The target is DUF4248 domain-containing protein, from Bacteroidales.
Target sequence: MSDFKIHAYGLQELAMLYFPNSTPQSASNQLKKWMNKEKLLAKLEDAGYSTGQKILTPRQVRTITDHVGEP
Starting antibody Fv, with H: for the heavy chain, L: for the light chain and each chain numbered sequentially: VH: EVQLVESGGVLVKPGGSLKLSCAASGFTIKDKYISWVRQTPEKRLEWVATIWHGDDAKYYTDDVKGRFTVSRDNARNNLFLQMSHLRSEDTGIYYCSRIRIASSNAFWGRGTTLTVSS VL: DIQMTQSPTSLSVSVGETVTITCRISENESNQLAWYQQKEGKSPQLLVYAASNLADGVPSRFSGSGSGTQYSLKINSLQSEDFGNYYCQHKIFQLVTFGGGTKVEIK

Modelled complex:
């Protein structure tokens, strides 16, 4: 059975998995809102994230999913 | 075919301990969020615990913190719920479940019944 | 602390009627809500995910709607196989909460 896997994602691509009913831009904005929460942002920065990234590394994707849950 | 099969539910006296098992087939529990959810005699559904992949990240409802531990055996594709200091309020049907909120790829086991009574 | 209020607690209805069940959530940062159906003696089954998406194989007479703090499940022209219990479910990150349930029974 096909399922979510940790790998590199476009930020918009990952956001659409969390918010399947949103437009691509709205989903991205919502995911960025989550990513900018103080505790998660600090973990993402430790994983090499910088604001404005359009592609997330596997480590950054794992960091997000560890914090907010699987899409 | 995806299956989750719970086992180990029995009658236990208050204060007792019990370990529930959940055998998964048709998918691997490694790298997956798998949860325990219980259904009370009043038919309420209550989330109990979740375990995530390789970091063994574990999450619990406040009511069971310090009493319940979720764990897994990736090699045997089994999930466990170790329970201690059981109370009558822990009585219910315990389901192992892949809970999703943004995806239709969700499934539940058949449940195992725990009764905590003197 | 997330409060979920599901109403009504029970409904007594006839085949062919339209049913609406509501779920109110005290806190929500997203439209991530699911609806489940549980028939007697069975485990819960997903009906709706992401507030309004029908799960695979669910009849089109079911629909979900809502955003923010209030969500609804609607069953148009209820069929005999639709009697049972219904639950909303919300998830904020790792925290999972279920509504108290709605029993839908034959009048």
């Amino acid at each position: 059975m096909s399922d979510f896997k940790i790998h590199a994602y476009g930020l918009q691509e990952l956001a659409m998995l969390y918010f399947p009913n949103s437009t691509p831009q709205s989903a991205s904005n919502q995911l960025k809102k989550w990513m900018n929460k103080e505790k998660l942002l600090a973990k993402l920065e430790d994983a090499g994230y910088s604001t404005g990234q359009k592609i997330l590394t596997p480590r950054q994707v794992r960091t997000i999913t560890d914090h907010v849950g699987e899409p | 075919e995806v299956q989750l099969v719970e086992s180990g539910g029995v009658l236990v006296k208050p204060g007792g301990s019990l370990k529930l098992s959940c055998a998964a087939s048709g998918f691997t529990i490694k790298d997956k969020y798998i949860s325990w959810v219980r259904q009370t005699p009043e038919k309420r559904l209550e989330w109990v615990a979740t375990i995530w992949h390789g970091d063994d990240a574990k999450y619990y409802t406040d009511d069971v913190k310090g009493r319940f531990t979720v764990s897994r055996d990736n090699a045997r594709n089994n999930l466990f719920l170790q329970m201690s200091h059981l109370r009558s309020e822990d009585t219910g049907i315990y389901y192992c479940s892949r809970i999703r909120i943004a995806s239709s790829n969700a499934f539940w086991g058949r449940g195992t019944t725990l009764t905590v009574s003197s | 602390d997330i409060q979920m209020t599901q109403s009504p607690t029970s409904l007594s209805v006839s085949v062919g009627e339209t049913v609406t069940i509501t779920c109110r959530i005290s806190e929500n940062e997203s439209n991530q809500l699911a609806w489940y159906q549980q028939k007697e003696g069975k485990s819960p089954q997903l009906l709706v995910y992401a507030a309004s998406n029908l799960a695979d194989g669910v009849p089109s007479r079911f629909s979900g709607s809502g955003s923010g703090t209030q969500y609804s499940l609607k069953i148009n022209s209820l069929q005999s196989e639709d009697f049972g219990n219904y639950y909303c479910q919300h998830k904020i990150f790792q925290l999972v909460t279920f509504g108290g349930g709605t029993k839908v029974e034959i009048k």
Everything reported here about structure and binding was computed; none of it was measured in an assay.

The first candidate carried H:G26Q, a change in CDR-H1 that was predicted to be helpful, and it became the working design. Neither the old glycine nor the new glutamine held a lasting contact with the target, so any benefit was indirect. Elsewhere, H:W52 gained packing against the target's F4 and a hydrogen bond to its T65, while the backbone of H:H53 bonded to R62. The contacts do not show how residue 26 would have caused this.

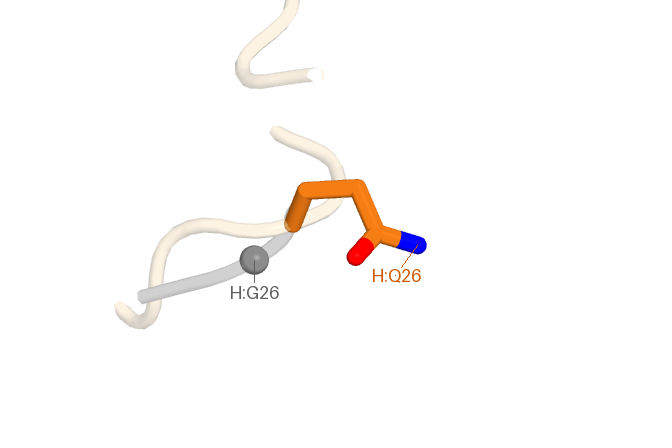
H:G26Q, with the old side chain in gray and the new one in orange; no target residue, which would be blue, lies close enough to be drawn. The close-ups each come from a single predicted structure, whose polar contacts are dashed; a bond that most other predictions lack is treated as absent in the text.

Next came H:A102M, in CDR-H3, and this change was predicted to be harmful, so alanine stayed. H:A102 had rested against the target's Y18. The methionine lay against P20 and P71 instead, and H:W52 lost its hydrogen bonds to T65 and D66. Methionine is much the larger side chain, and its bulk may have disturbed a region that suited a small residue.

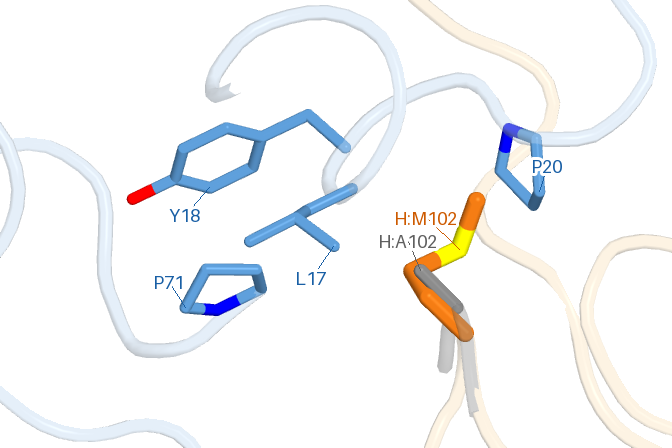
H:A102M beside the target's L17, Y18, P20 and P71.

The third candidate tested L:Q94Y in CDR-L3. It was predicted to be harmful, and the working design kept its glutamine. The side chain of L:Q94 had hydrogen-bonded to the target's backbone at T65 and D66; the tyrosine only grazed H67. H:W52 also lost its contacts with F4 and T65. Tyrosine is polar too, but it is bulky and aromatic, and it probably could not stand in for the smaller amide here.

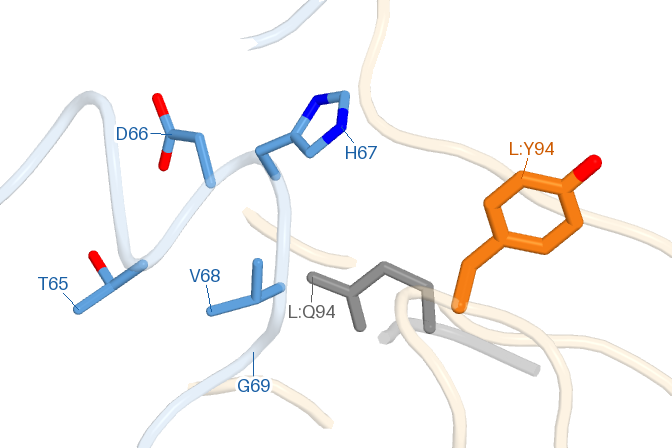
L:Q94Y with the target's T65, D66, H67, V68 and G69.

One position earlier in the same loop, L:F93P was predicted to be very harmful and was not carried forward. The phenylalanine had packed against W34, K37, H67 and V68 of the target. With proline, the prediction no longer settled on a trustworthy arrangement, so no replacement contacts can be described. The likely reason is the loss of a large aromatic side chain from a largely hydrophobic and aromatic patch, though proline also restrains the backbone.

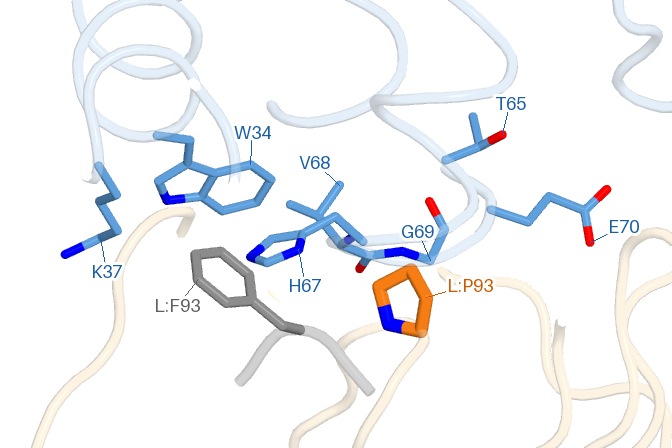
L:F93P laid onto the earlier design's pose, near the target's W34, K37, H67 and V68.

L:Q94S returned to the neighboring glutamine and was also predicted to be harmful; it was dropped. The serine made no lasting contact, and the hydrogen bonds to the backbone of T65 and D66 disappeared. H:W52 now bonded to the backbone of T65 and H:H53 to D66, but these gains evidently did not compensate. Serine is polar but much shorter than glutamine, which may be why it failed to replace those bonds.

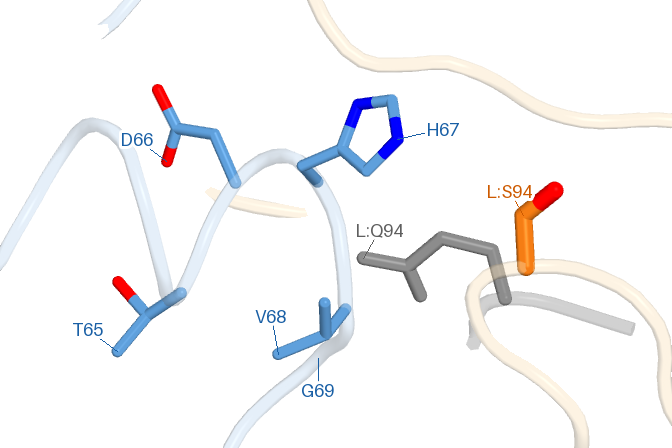
L:Q94S with the target's T65, D66, H67, V68 and G69.

Three changes came together in H:Y33H/L:S30N/L:F93M, a candidate predicted to be very harmful. None was kept. H:H33 still packed against the target's E70, as the tyrosine had, and L:N30 gained packing on F19 and W34. L:M93, however, merely brushed H67 and V68, losing the phenylalanine's contacts with W34 and K37. That loss is a plausible contributor, since methionine is not aromatic, but the combination cannot assign the blame.

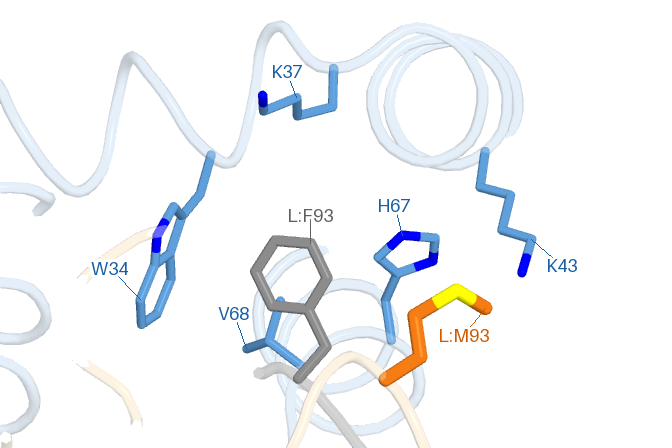
L:F93M with the target's W34, K37, K43, H67 and V68.

H:Y33L then tested the CDR-H1 position alone. It was predicted to be harmful, leaving tyrosine in the working design. Leucine still packed against the target's E70, so the direct contact survived. What went missing lay nearby: the hydrogen bonds from H:W52 to T65 and D66, and the one from the backbone of H:H53 to R62. A purely hydrophobic side chain may simply suit the acidic E70 less well than one with a hydroxyl group.

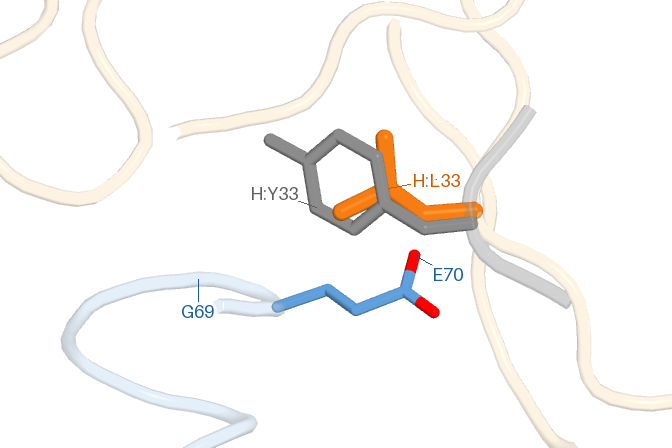
H:Y33L beside the target's G69 and E70.

The candidate H:W52S/L:Q32L/L:F93E was predicted to be very harmful, and the working design was left unchanged. H:W52 had packed on the target's F4, T65, D66 and E70; the serine held no lasting contact. L:L32 packed on Y18, F19, W34 and V68, while L:E93 formed a salt bridge with K43. The binder also settled differently on the target, losing the salt bridge between L:E29 and K37. Putting a charge where an aromatic ring had packed may have hurt, but three changes were made at once.

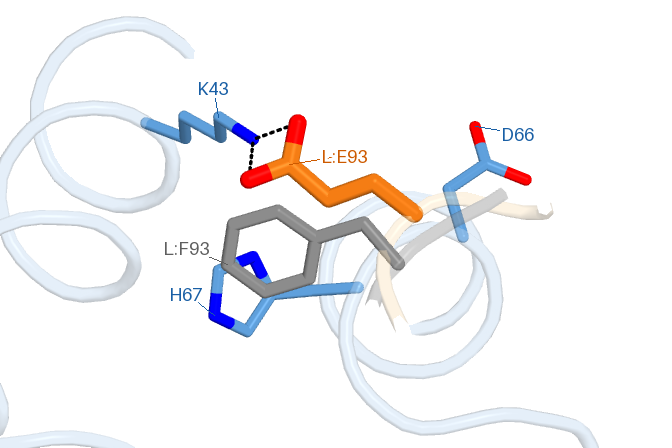
L:F93E near the target's K43, D66 and H67, with the old binder laid onto the new pose.

Another trio, H:Y33G/L:A50V/L:F93G, was likewise predicted to be very harmful and was set aside. The backbone of H:G33 bonded to the target's E70. L:V50 kept its packing on P20 but lost a backbone hydrogen bond to N21, and L:G93 only skimmed H67, V68 and G69. The binding arrangement moved again. Glycine has no side chain with which to replace phenylalanine's packing, a likely part of the harm, though the other two changes may have shared in it.

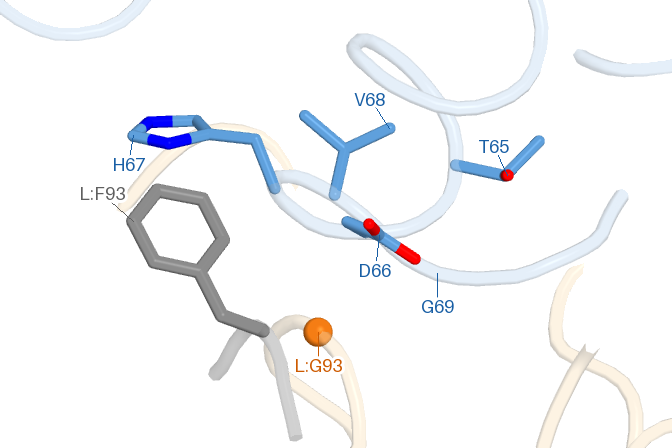
L:F93G near the target's T65, D66, H67, V68 and G69, with the old binder laid onto the new pose.

H:W52S was now tried alone, in CDR-H2. It was predicted to be helpful and entered the working design. The tryptophan's broad packing on the target's F4, T65, D66 and E70 gave way to a smaller footprint, a hydrogen bond and packing on D66. H:H53 shifted its contacts from R62 to T65, and H:Y33 gained packing on G69. A count of contacts would not have foretold this; perhaps a small polar residue suits the acidic D66 better than a large aromatic one.

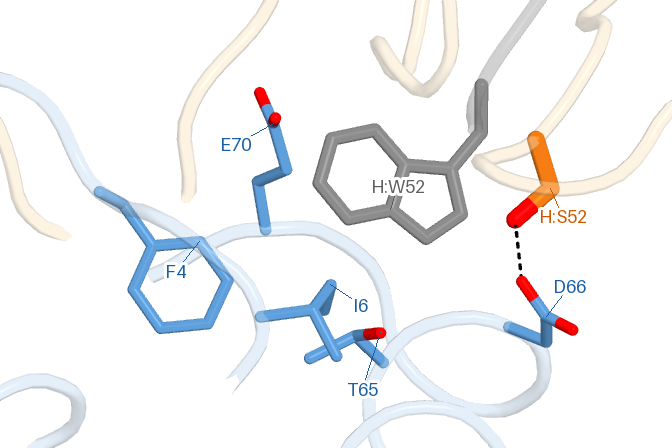
H:W52S with the target's F4, I6, T65, D66 and E70.

The candidate H:I101V/L:Q32L/L:I92F was predicted to be helpful, and all three changes were carried forward. The direct contacts do not explain why. H:I101 had packed on the target's Y18, G69, E70 and P71, yet H:V101 held nothing lasting. L:L32 only grazed Y18, F19 and P20, and residue L:92 made no lasting contact before or after. Elsewhere, H:H53 gained a hydrogen bond to E70, and H:R100 one to the backbone of P71. The credit belongs to the set.

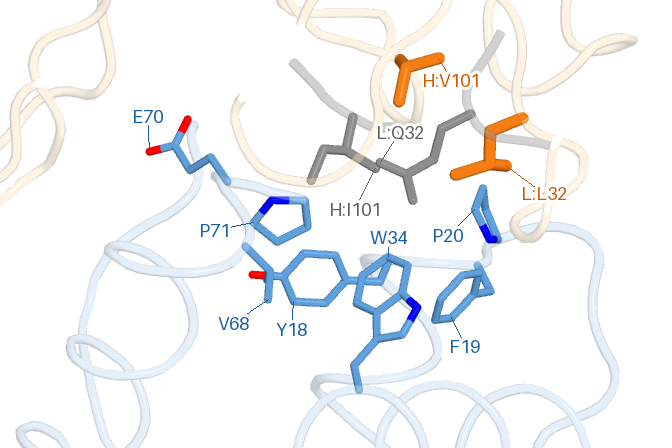
H:I101V and L:Q32L with the target's Y18, F19, P20, W34, V68, E70 and P71.

In CDR-L1, L:E29V was predicted to be very harmful, so glutamate remained. It had formed a salt bridge with the target's K33 and a hydrogen bond to W34. Valine made no lasting contact. Across the interface, H:S52 stopped packing on D66 and H:H53 lost its hydrogen bond to T65. The simplest inference is charge: glutamate complements a basic lysine, whereas valine offers neither charge nor polarity.

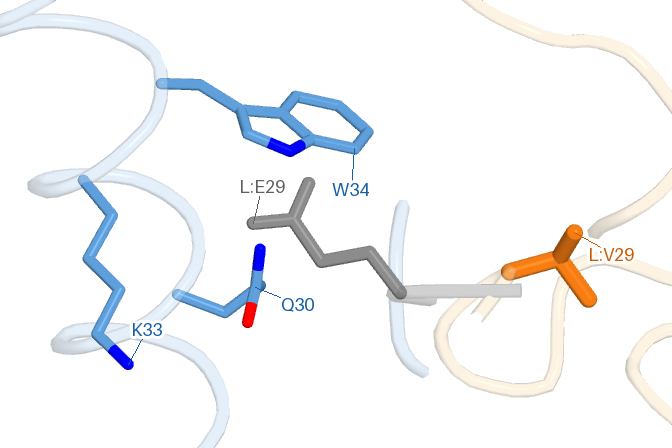
L:E29V with the target's Q30, K33 and W34.

H:Y33T revisited CDR-H1 and was predicted to be harmless, with no clear gain; the tyrosine was retained. The tyrosine had packed on the target's G69 and E70. Threonine kept the packing on E70 and added a hydrogen bond from its backbone, while H:H53 exchanged contacts with F4, T65 and E70 for contacts with D66. Threonine, like tyrosine, carries a hydroxyl group, which may be why it was tolerated.

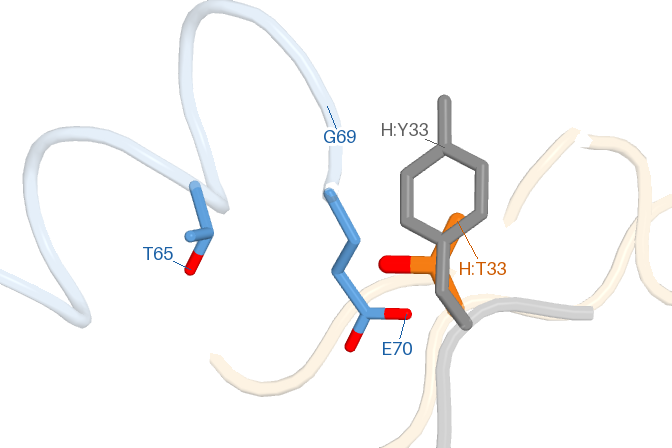
H:Y33T with the target's T65, G69 and E70.

The combination H:K32Y/L:K91N/L:Q94W was predicted to be very harmful, and none of it was adopted. H:Y32 packed on the target's K5, where H:K32 had only skimmed D3; L:N91 touched V68 and G69 as lightly as the lysine had. L:Q94 had used its side chain to bond to the backbone of D66 and H67, but L:W94 was left with a backbone-to-backbone bond to D66. The pose moved, and H:S52 lost D66. Losing the glutamine's amide may have mattered, but the changes were not separated.

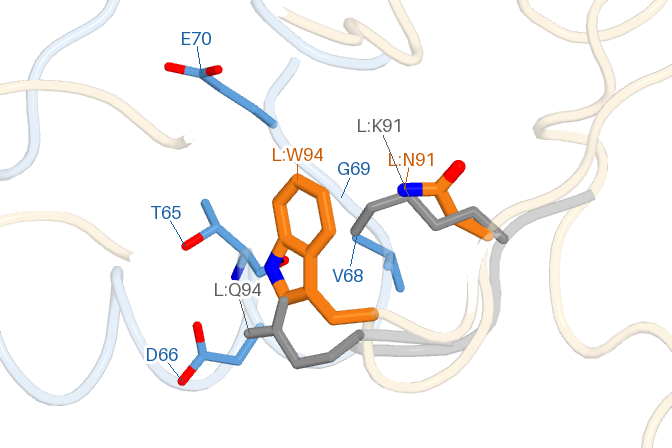
L:Q94W and L:K91N near the target's T65, D66, V68, G69 and E70, with the old binder laid onto the new pose.

H:N105H, in CDR-H3, was predicted to be harmless, about level with the working design, which kept asparagine. H:N105 had hydrogen-bonded to the target's D3. Histidine packed on D3 and M1 instead, and bonded to the backbone of M1. Both side chains are polar, and one set of modest contacts seems to have made up for the other.

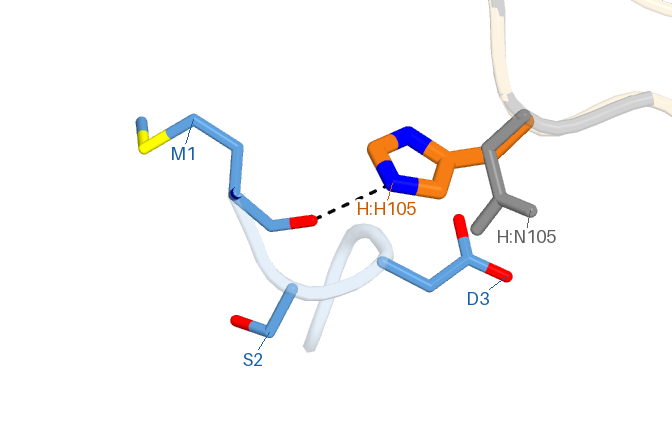
H:N105H with the target's M1, S2 and D3.

The last candidate, H:S52D, was predicted to be very harmful and was rejected. H:S52 had bonded to and packed on the target's D66; aspartate put a second negative charge close to it. H:Y33 then lost its packing on G69, and H:H53 its contacts with F4 and T65. Repulsion between like charges is the probable reason.

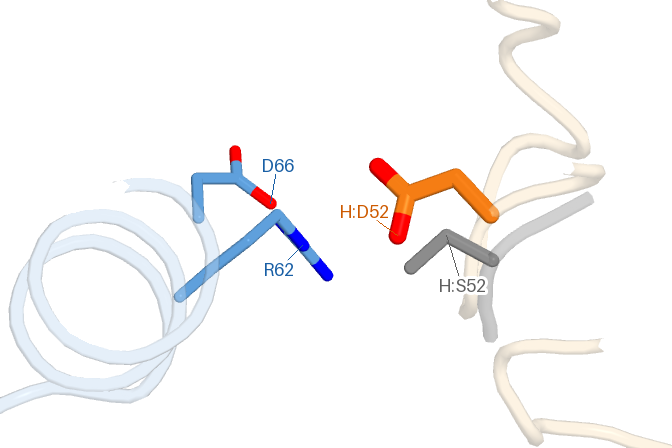
H:S52D near the target's R62 and D66, with the old binder laid onto the new pose.

The best design overall was therefore the one carrying H:G26Q, H:W52S, H:I101V, L:Q32L and L:I92F, predicted to be a large improvement on the start.
Final design: VH: EVQLVESGGVLVKPGGSLKLSCAASQFTIKDKYISWVRQTPEKRLEWVATISHGDDAKYYTDDVKGRFTVSRDNARNNLFLQMSHLRSEDTGIYYCSRIRVASSNAFWGRGTTLTVSS VL: DIQMTQSPTSLSVSVGETVTITCRISENESNLLAWYQQKEGKSPQLLVYAASNLADGVPSRFSGSGSGTQYSLKINSLQSEDFGNYYCQHKFFQLVTFGGGTKVEIK

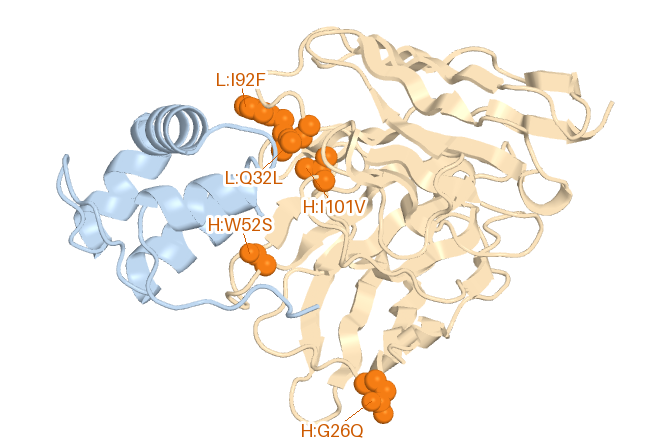
The whole final complex, with the target in pale blue, the binder in pale orange and the side chains that differ from the start as orange spheres.

For this target, the predictions favor a large aromatic side chain at L:93, set against W34, K37, H67 and V68. Proline alone was very harmful there, and methionine, glutamate and glycine appeared only in combinations that also failed. They favor glutamine at L:94, bonding to the target's backbone around D66; tyrosine and serine each fell short. At L:29 they favor an acidic residue facing the lysines K33 and K37, not a hydrophobic one.

On the heavy chain, position 52 is best kept small, polar and uncharged beside D66: serine improved on tryptophan, and aspartate was very harmful. Position 33, near E70, accepted tyrosine or threonine but not leucine, although leucine was tested before residue 52 changed. Position 102 favors small alanine over methionine, and position 105 tolerates asparagine or histidine near D3. H:R98 and H:R100, which form salt bridges with D3 and E70, and L:S52 and L:N53, which bond to N21, were never varied; keeping them is prudent, but their importance is untested.